# Minibinder design review: a DUF2845 domain-containing protein

The target is a DUF2845 domain-containing protein from a Burkholderiaceae bacterium.

Target sequence: MVSTAIALAALAGCSSSKQLSDGTMLGTMTTQQVPLVMIDGKSYRLAPGARIVGANNSSVTPNQVPPNSNVRYRVDASGQITQVWILPPQQ

Starting binder sequence: DLAIILGQIVYNIGEFIRIAVEEGKGIEKTKSSLNKVIDLFAYVLKKKLMPSKEAKEFVRDLIKVSEEFGKEEFKEEIEKLKKLLQQ

Predicted complex (target, then binder):
């Protein structure tokens, strides 16, 4: 009884795709093949004109994104990524 | 694979559009490049080189980036792209 209740509570509390108050999300990103990227096991397409910004606030191309980078990102109404901010590794 | 190549082209021209408008430089070169991409998609649709729904999704992406960053600068190109959707 206790183990089942704990498992159910854990599943209910583990929503990994949470939108932040500013409309961005957090995740771990790897560039697949431009314009395709993978974030937390989900495939996304970078919108044309999408901006990727490194930790030093400089522009970064998708091929310059290290594998498994921690990112903050924004998705538009069509499901494409419009902005990515590469976070320092321990965030 | 044609869809992969076209996706890369659409992403690259979208970058050029954004940068040209943000910097206020190279608009005419960007219009020239965008018109070549428009001609490419017109050919893809005419010859049915890929499913028309998929090709039109790329065309919609081009319209979206052109309107978002350079609605006035690329007005003619936007109208050409919209005509491709009507085919």

All structures and binding effects here are computed rather than measured, and may be mistaken.

## Histidine in place of Gly26

Binder Gly26 sits in a loop and has no steady contact with the target. With histidine there, predicted binding is essentially unchanged, and the starting design remains the running best. The histidine finds no partner either, probably because this position lies away from the interface.

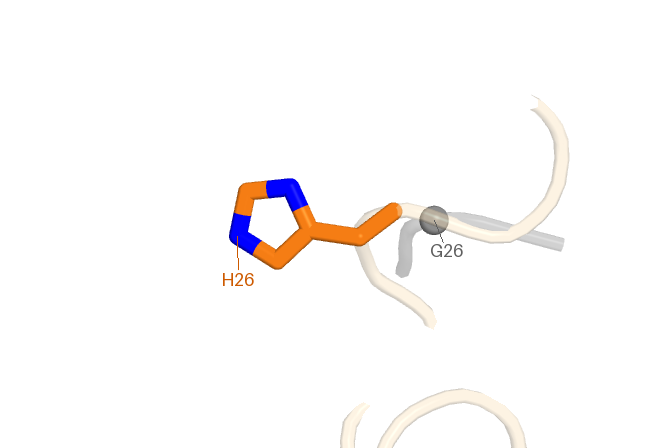
Histidine (orange) in place of Gly26 (gray), with no target residue (blue in close-ups) near enough to draw. Each close-up shows one of several predicted models, with close polar atoms joined by dashes; the description keeps to bonds found in a majority of the models.

## Lysine in place of Glu22

Glu22, on the binder's first helix, forms a salt bridge with target Arg51. Predicted affinity falls sharply with lysine, and the replacement is dropped. The mutant has no reliable modelled pose. Reversing the charge likely turns attraction to Arg51 into repulsion.

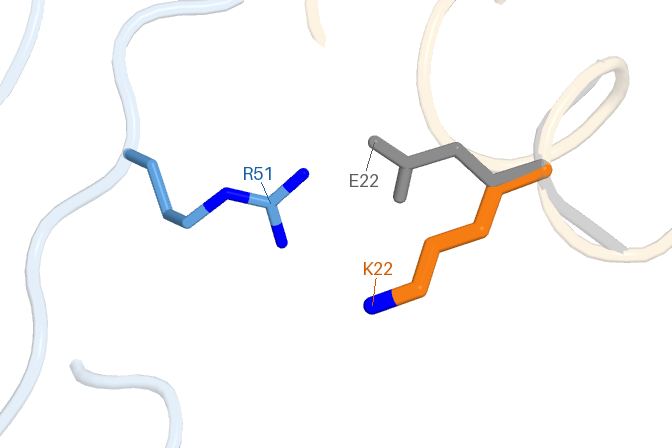
Lysine in place of Glu22, overlaid on the earlier pose beside target Arg51.

## Tyrosine in place of Gln8

Binder Gln8, also on the first helix, only brushes target Gln33, Val34 and Pro35. The tyrosine mutant underperforms the running best in silico and is set aside. Its placement is uncertain, and glutamine's faint contacts do little to explain the loss.

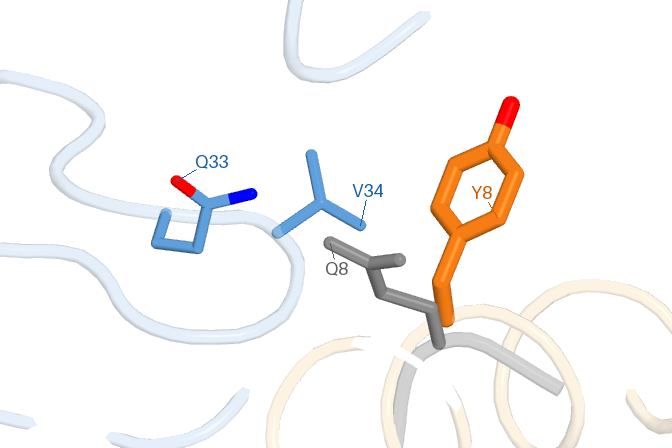
Tyrosine in place of Gln8, with target Gln33 and Val34.

## Valine in place of Gln8, glutamine in place of Phe58

Binder Gln8 grazes target Gln33 through Pro35, while Phe58, on the binder's third helix, lightly touches target Arg45. Predicted binding is reduced, and neither replacement is kept. No dependable pose emerges. Valine's poor fit to helices or the loss of a hydrophobic ring could contribute, but the two cannot be separated.

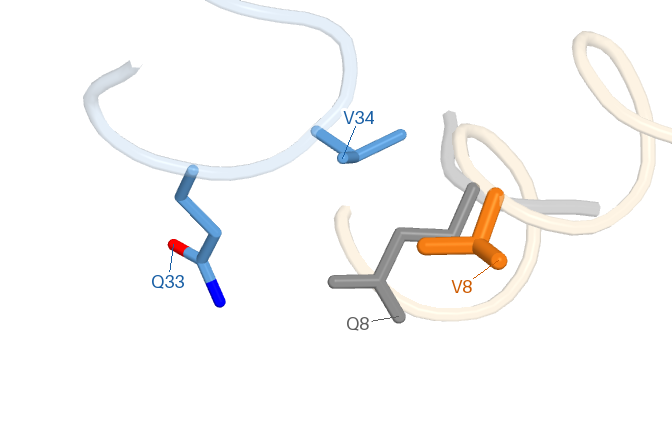
Valine in place of Gln8, with target Gln33 and Val34.

## Tryptophan in place of Glu22, threonine in place of Asp61

Binder Glu22 pairs with target Arg51. Asp61, on the binder's third helix, makes a salt bridge to target Arg45, rests against Pro48 and hydrogen-bonds to Gln80. This mutant underperforms by a wide margin in silico and is discarded. Its contacts cannot be assigned with confidence. Removing two acids that face arginines is a plausible cause, though the share of each is unknown.

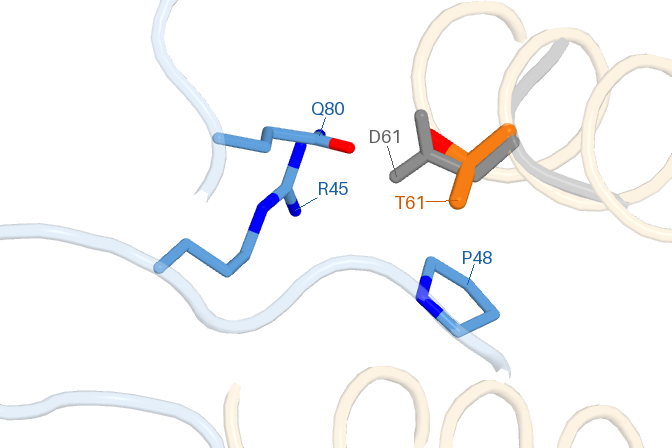
Threonine in place of Asp61, overlaid on the earlier pose with target Arg45, Pro48 and Gln80.

## Valine in place of Tyr11

Tyr11, on the binder's first helix, lies against a hydrophobic patch formed by target Val34, Pro35, Leu46 and Pro62. Valine brings a large fall in predicted affinity, so tyrosine stays. The mutant lacks a clear pose. Although hydrophobic, valine is probably too small to cover the patch.

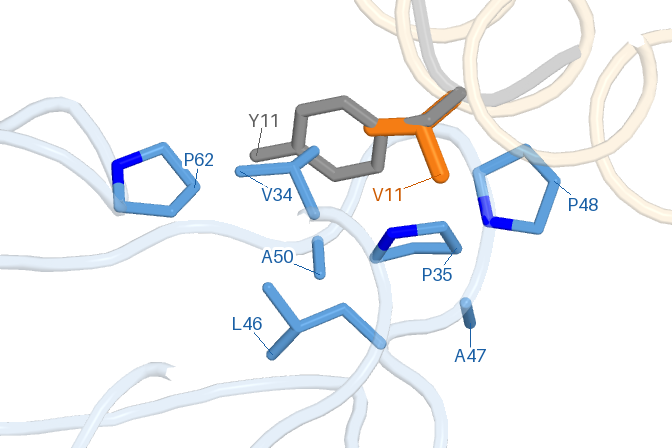
Valine in place of Tyr11, overlaid on the earlier pose near target Val34, Pro35, Leu46 and Pro62.

## Aspartate in place of Tyr11

Here a short acid replaces the binder ring that covers target Val34, Pro35, Leu46 and Pro62. Predicted binding is greatly reduced, and the running best stands. The modelled complex is unreliable, but aspartate would both give up the ring's packing and put a charge against a nonpolar surface, where shedding water is costly.

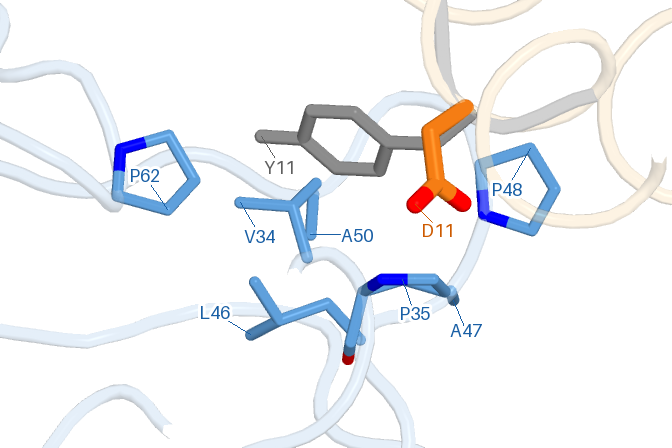
Aspartate in place of Tyr11, overlaid on the earlier pose near target Val34, Pro35, Leu46 and Pro62.

## Phenylalanine in place of Tyr11, tyrosine in place of Val65

Binder Tyr11 occupies the hydrophobic patch, and Val65, on the third helix, leans on target Pro48. The pair underperforms in silico and is not carried forward. With no trustworthy pose, the cause stays open: the missing hydroxyl at binder position 11, crowding by the new ring at 65, or both.

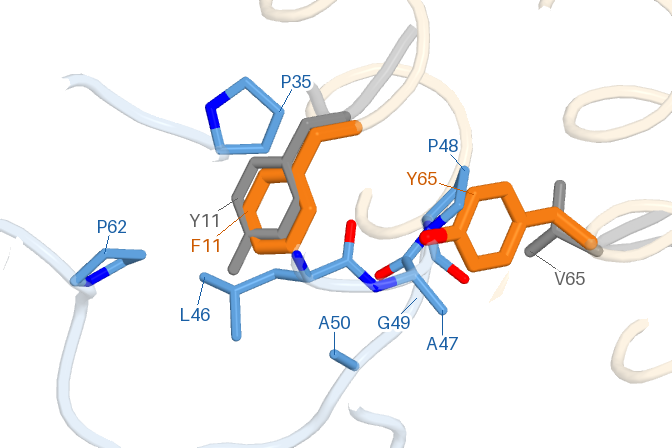
Phenylalanine in place of Tyr11 and tyrosine in place of Val65, overlaid on the earlier pose near target Pro35, Leu46, Pro48 and Pro62.

## Tryptophan in place of Tyr11, alanine in place of Val65

This mutant enlarges the binder's ring on the hydrophobic patch and shortens the side chain touching target Pro48. Predicted affinity falls, and both original residues stay. The binder's placement is unresolved. Tryptophan may fit the patch less neatly, or alanine may leave Pro48 less covered.

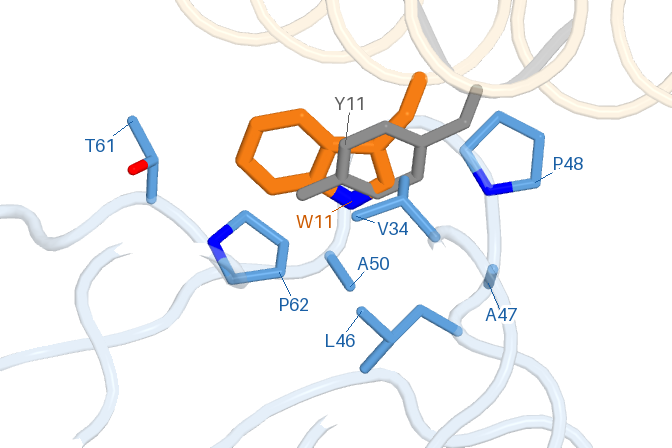
Tryptophan in place of Tyr11, near target Val34, Leu46, Pro48, Thr61 and Pro62.

## Tyrosine in place of Val10

Binder Val10 meets target Pro48 from the first helix. In silico, the tyrosine mutant underperforms heavily and is dropped. It yields no convincing pose, and one likely reason is that a space suited to valine cannot hold a large ring.

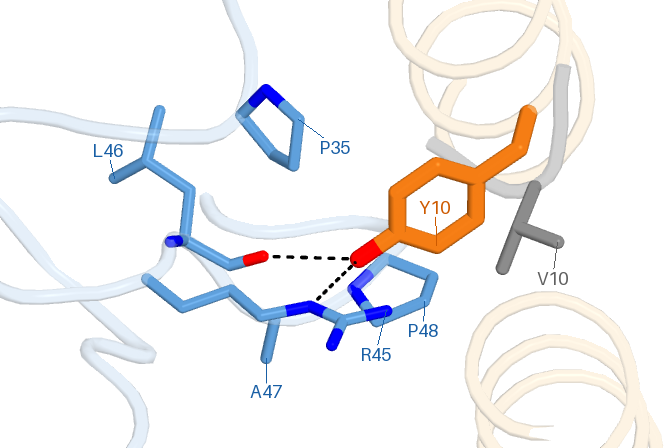
Tyrosine in place of Val10, with target Pro35 and Arg45 through Pro48.

## Methionine in place of Ile13

Ile13 is on the binder's first helix but makes no lasting target contact. Predicted binding is about the same with methionine, and the running best keeps isoleucine. Methionine also stays clear of the target. Elsewhere, the salt bridge from binder Asp61 to target Arg45 disappears, which suggests that this bridge is dispensable.

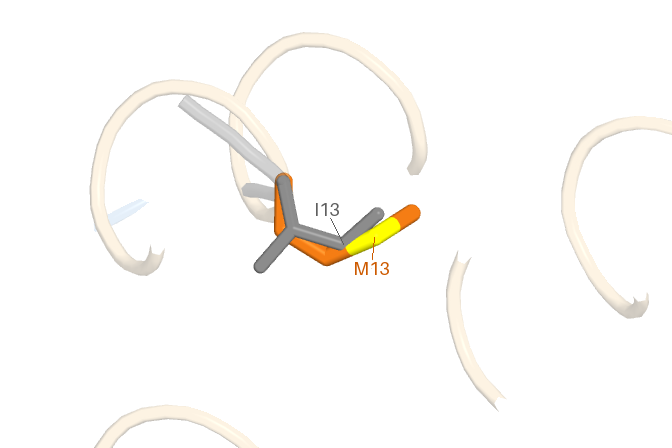
Methionine in place of Ile13, with no target residue close enough to show.

## Tryptophan in place of Asp61, histidine in place of Lys64

Binder Asp61 contacts target Arg45, Pro48 and Gln80. Its third-helix neighbor Lys64 forms a salt bridge with target Asp76 and hydrogen bonds with Ser78 and Gln80. Predicted affinity falls steeply, and the pair is rejected. The new contacts are uncertain. A bulky ring and a shorter, mostly neutral histidine probably cannot sustain this polar network, though neither is tested alone.

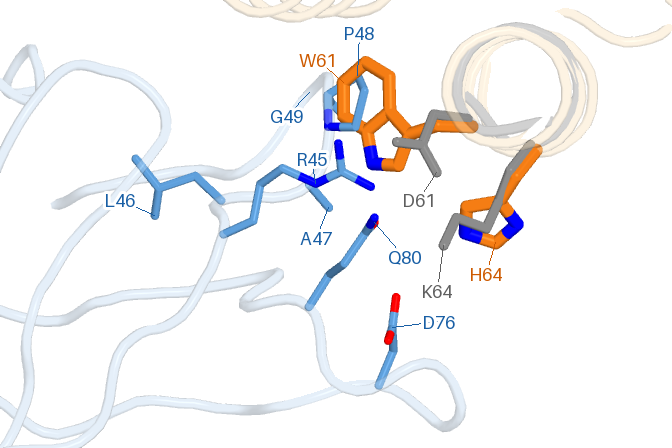
Tryptophan in place of Asp61 and histidine in place of Lys64, overlaid on the earlier pose near target Arg45, Pro48, Asp76 and Gln80.

## Leucine in place of Tyr11

Leucine puts a branched side chain where binder Tyr11 meets target Val34, Pro35, Leu46 and Pro62. Predicted binding is strongly reduced, and tyrosine is retained. No firm pose results. Hydrophobicity alone seems insufficient: the phenylalanine and tryptophan mutants lose less, albeit alongside other replacements, hinting that a flat aromatic face suits these prolines.

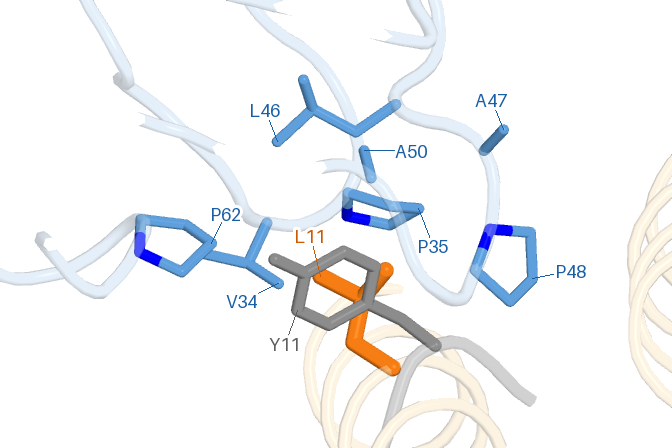
Leucine in place of Tyr11, near target Val34, Pro35, Leu46 and Pro62.

## Arginine in place of Glu22

Binder Glu22 supplies the negative charge opposite target Arg51. The arginine mutant underperforms severely in silico and is not kept. It cannot be placed reliably on the target. As with lysine, the likely cause is a salt bridge exchanged for two facing positive charges.

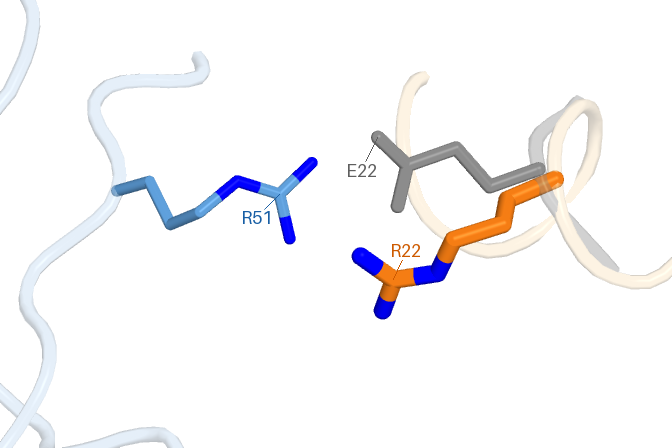
Arginine in place of Glu22, overlaid on the earlier pose beside target Arg51.

## Arginine in place of Gln8, glutamine in place of Arg18

Binder Gln8 skims target Gln33 through Pro35. Further along the first helix, Arg18 hydrogen-bonds to the backbone of target Gly49 and lies against Gly49 and the like-charged Arg51. Predicted affinity falls a long way, leaving the running best as it is. The mutant's pose is doubtful. Losing Arg18's contacts may outweigh any relief from repulsion, but the new arginine could also be responsible.

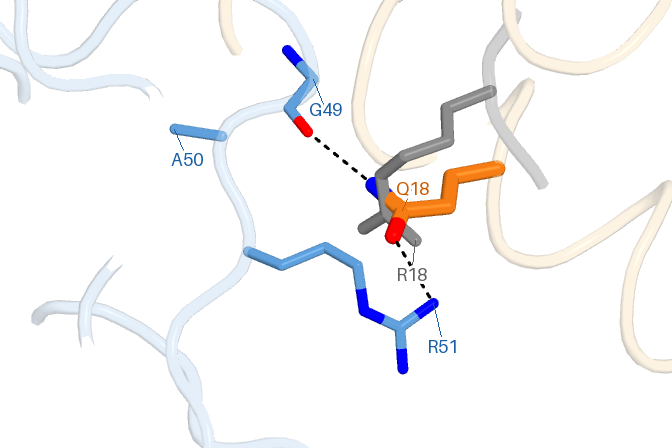
Glutamine in place of Arg18, with target Gly49, Ala50 and Arg51.

## Alanine in place of Gly7

Gly7, on the binder's first helix, scarcely reaches target Pro35. Predicted binding is greatly improved with alanine, and this mutant becomes the running best. The added methyl group settles against Pro35. Binder Ile4 gains contact with target Leu36 and binder Gln8 hydrogen-bonds to the backbone of target Val34, while binder Lys64 loses its hydrogen bonds to target Ser78 and Gln80. Alanine probably fills a small gap and, favoring helices more than glycine does, may also steady this stretch of the binder.

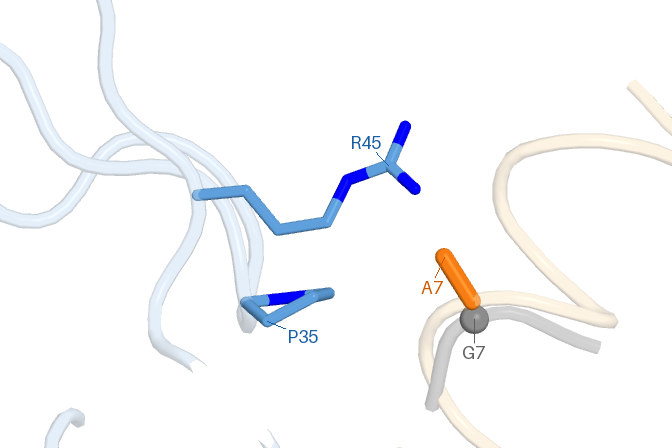
Alanine in place of Gly7, with target Pro35 and Arg45.

## Glutamine in place of Glu15, lysine in place of Glu68

In the binder carrying Ala7, Glu15 on the first helix makes glancing contact with target Gly49, and Glu68 on the third has no steady target partner. Predicted affinity rises substantially over the running best, and both replacements are kept.

Gln15 hydrogen-bonds to the backbone of target Pro48 and Ala50, and is also modelled with a backbone-to-backbone bond to Pro48. Binder Tyr11 extends its packing to target Pro48, and binder Lys64 regains its bond to target Ser78. Glutamine's amide can donate hydrogen bonds to backbone carbonyls, which glutamate cannot, so it offers a plausible explanation. Lys68 makes no steady target contact, but it shifts the overall charge, and neither replacement can take sole credit.

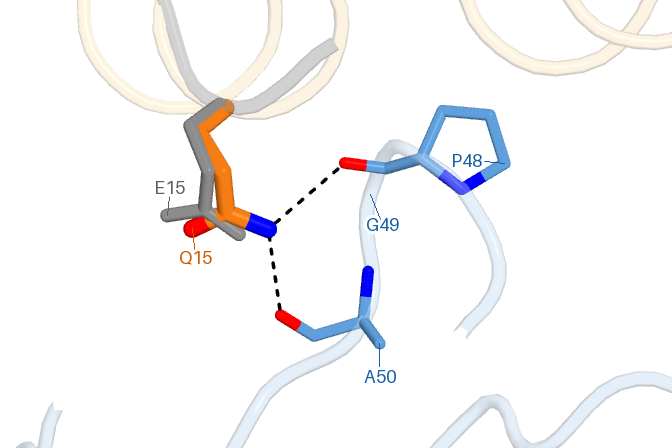
Glutamine in place of Glu15, with target Pro48, Gly49 and Ala50.

## The binder with Ala7, Gln15 and Lys68

The best design overall carries these three replacements. It far outperforms the starting design in silico, and its interface is predicted with confidence.

Final binder sequence: DLAIILAQIVYNIGQFIRIAVEEGKGIEKTKSSLNKVIDLFAYVLKKKLMPSKEAKEFVRDLIKVSEKFGKEEFKEEIEKLKKLLQQ

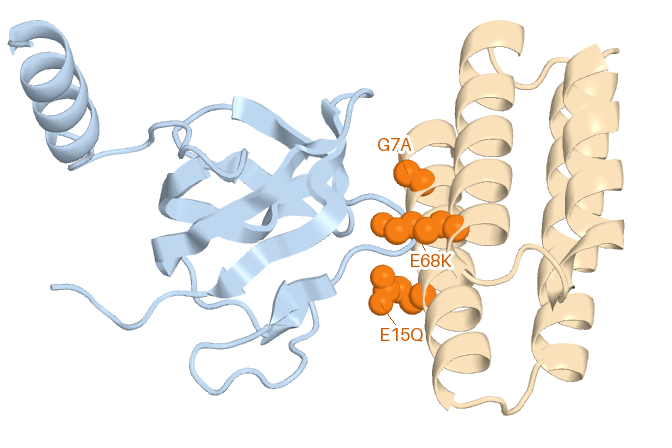
The final complex, with the target pale blue, the binder pale orange and the side chains that differ from the start as orange spheres.

## What this target wants from a binder

The predictions favor close nonpolar packing along the binder's first helix: Ile4 against target Gln33 and Leu36, a small alanine at position 7 against Pro35, and an aromatic ring at 11 over Val34, Pro35, Leu46, Pro48 and Pro62. Tyrosine fares best among the residues tried at 11. Compact valines at binder positions 10 and 65 meet target Pro48, and binder Phe58 rests on target Arg45.

Around this core, the favored design bonds to the target's backbone through binder Gln8, Gln15 and Arg18. It pairs binder Glu22 with target Arg51 and binder Lys64 with target Asp76 and Ser78. Binder Asp61 keeps its contacts with target Pro48 and Gln80, without the Arg45 salt bridge. The evidence for binder positions 15, 18, 58, 61, 64, 65 and 68 comes only from paired replacements.

The predictions argue against a positive charge at binder position 22, aliphatic or acidic side chains at 11, and large rings at 8 or 10, and they advise caution in disturbing the polar pair at 61 and 64.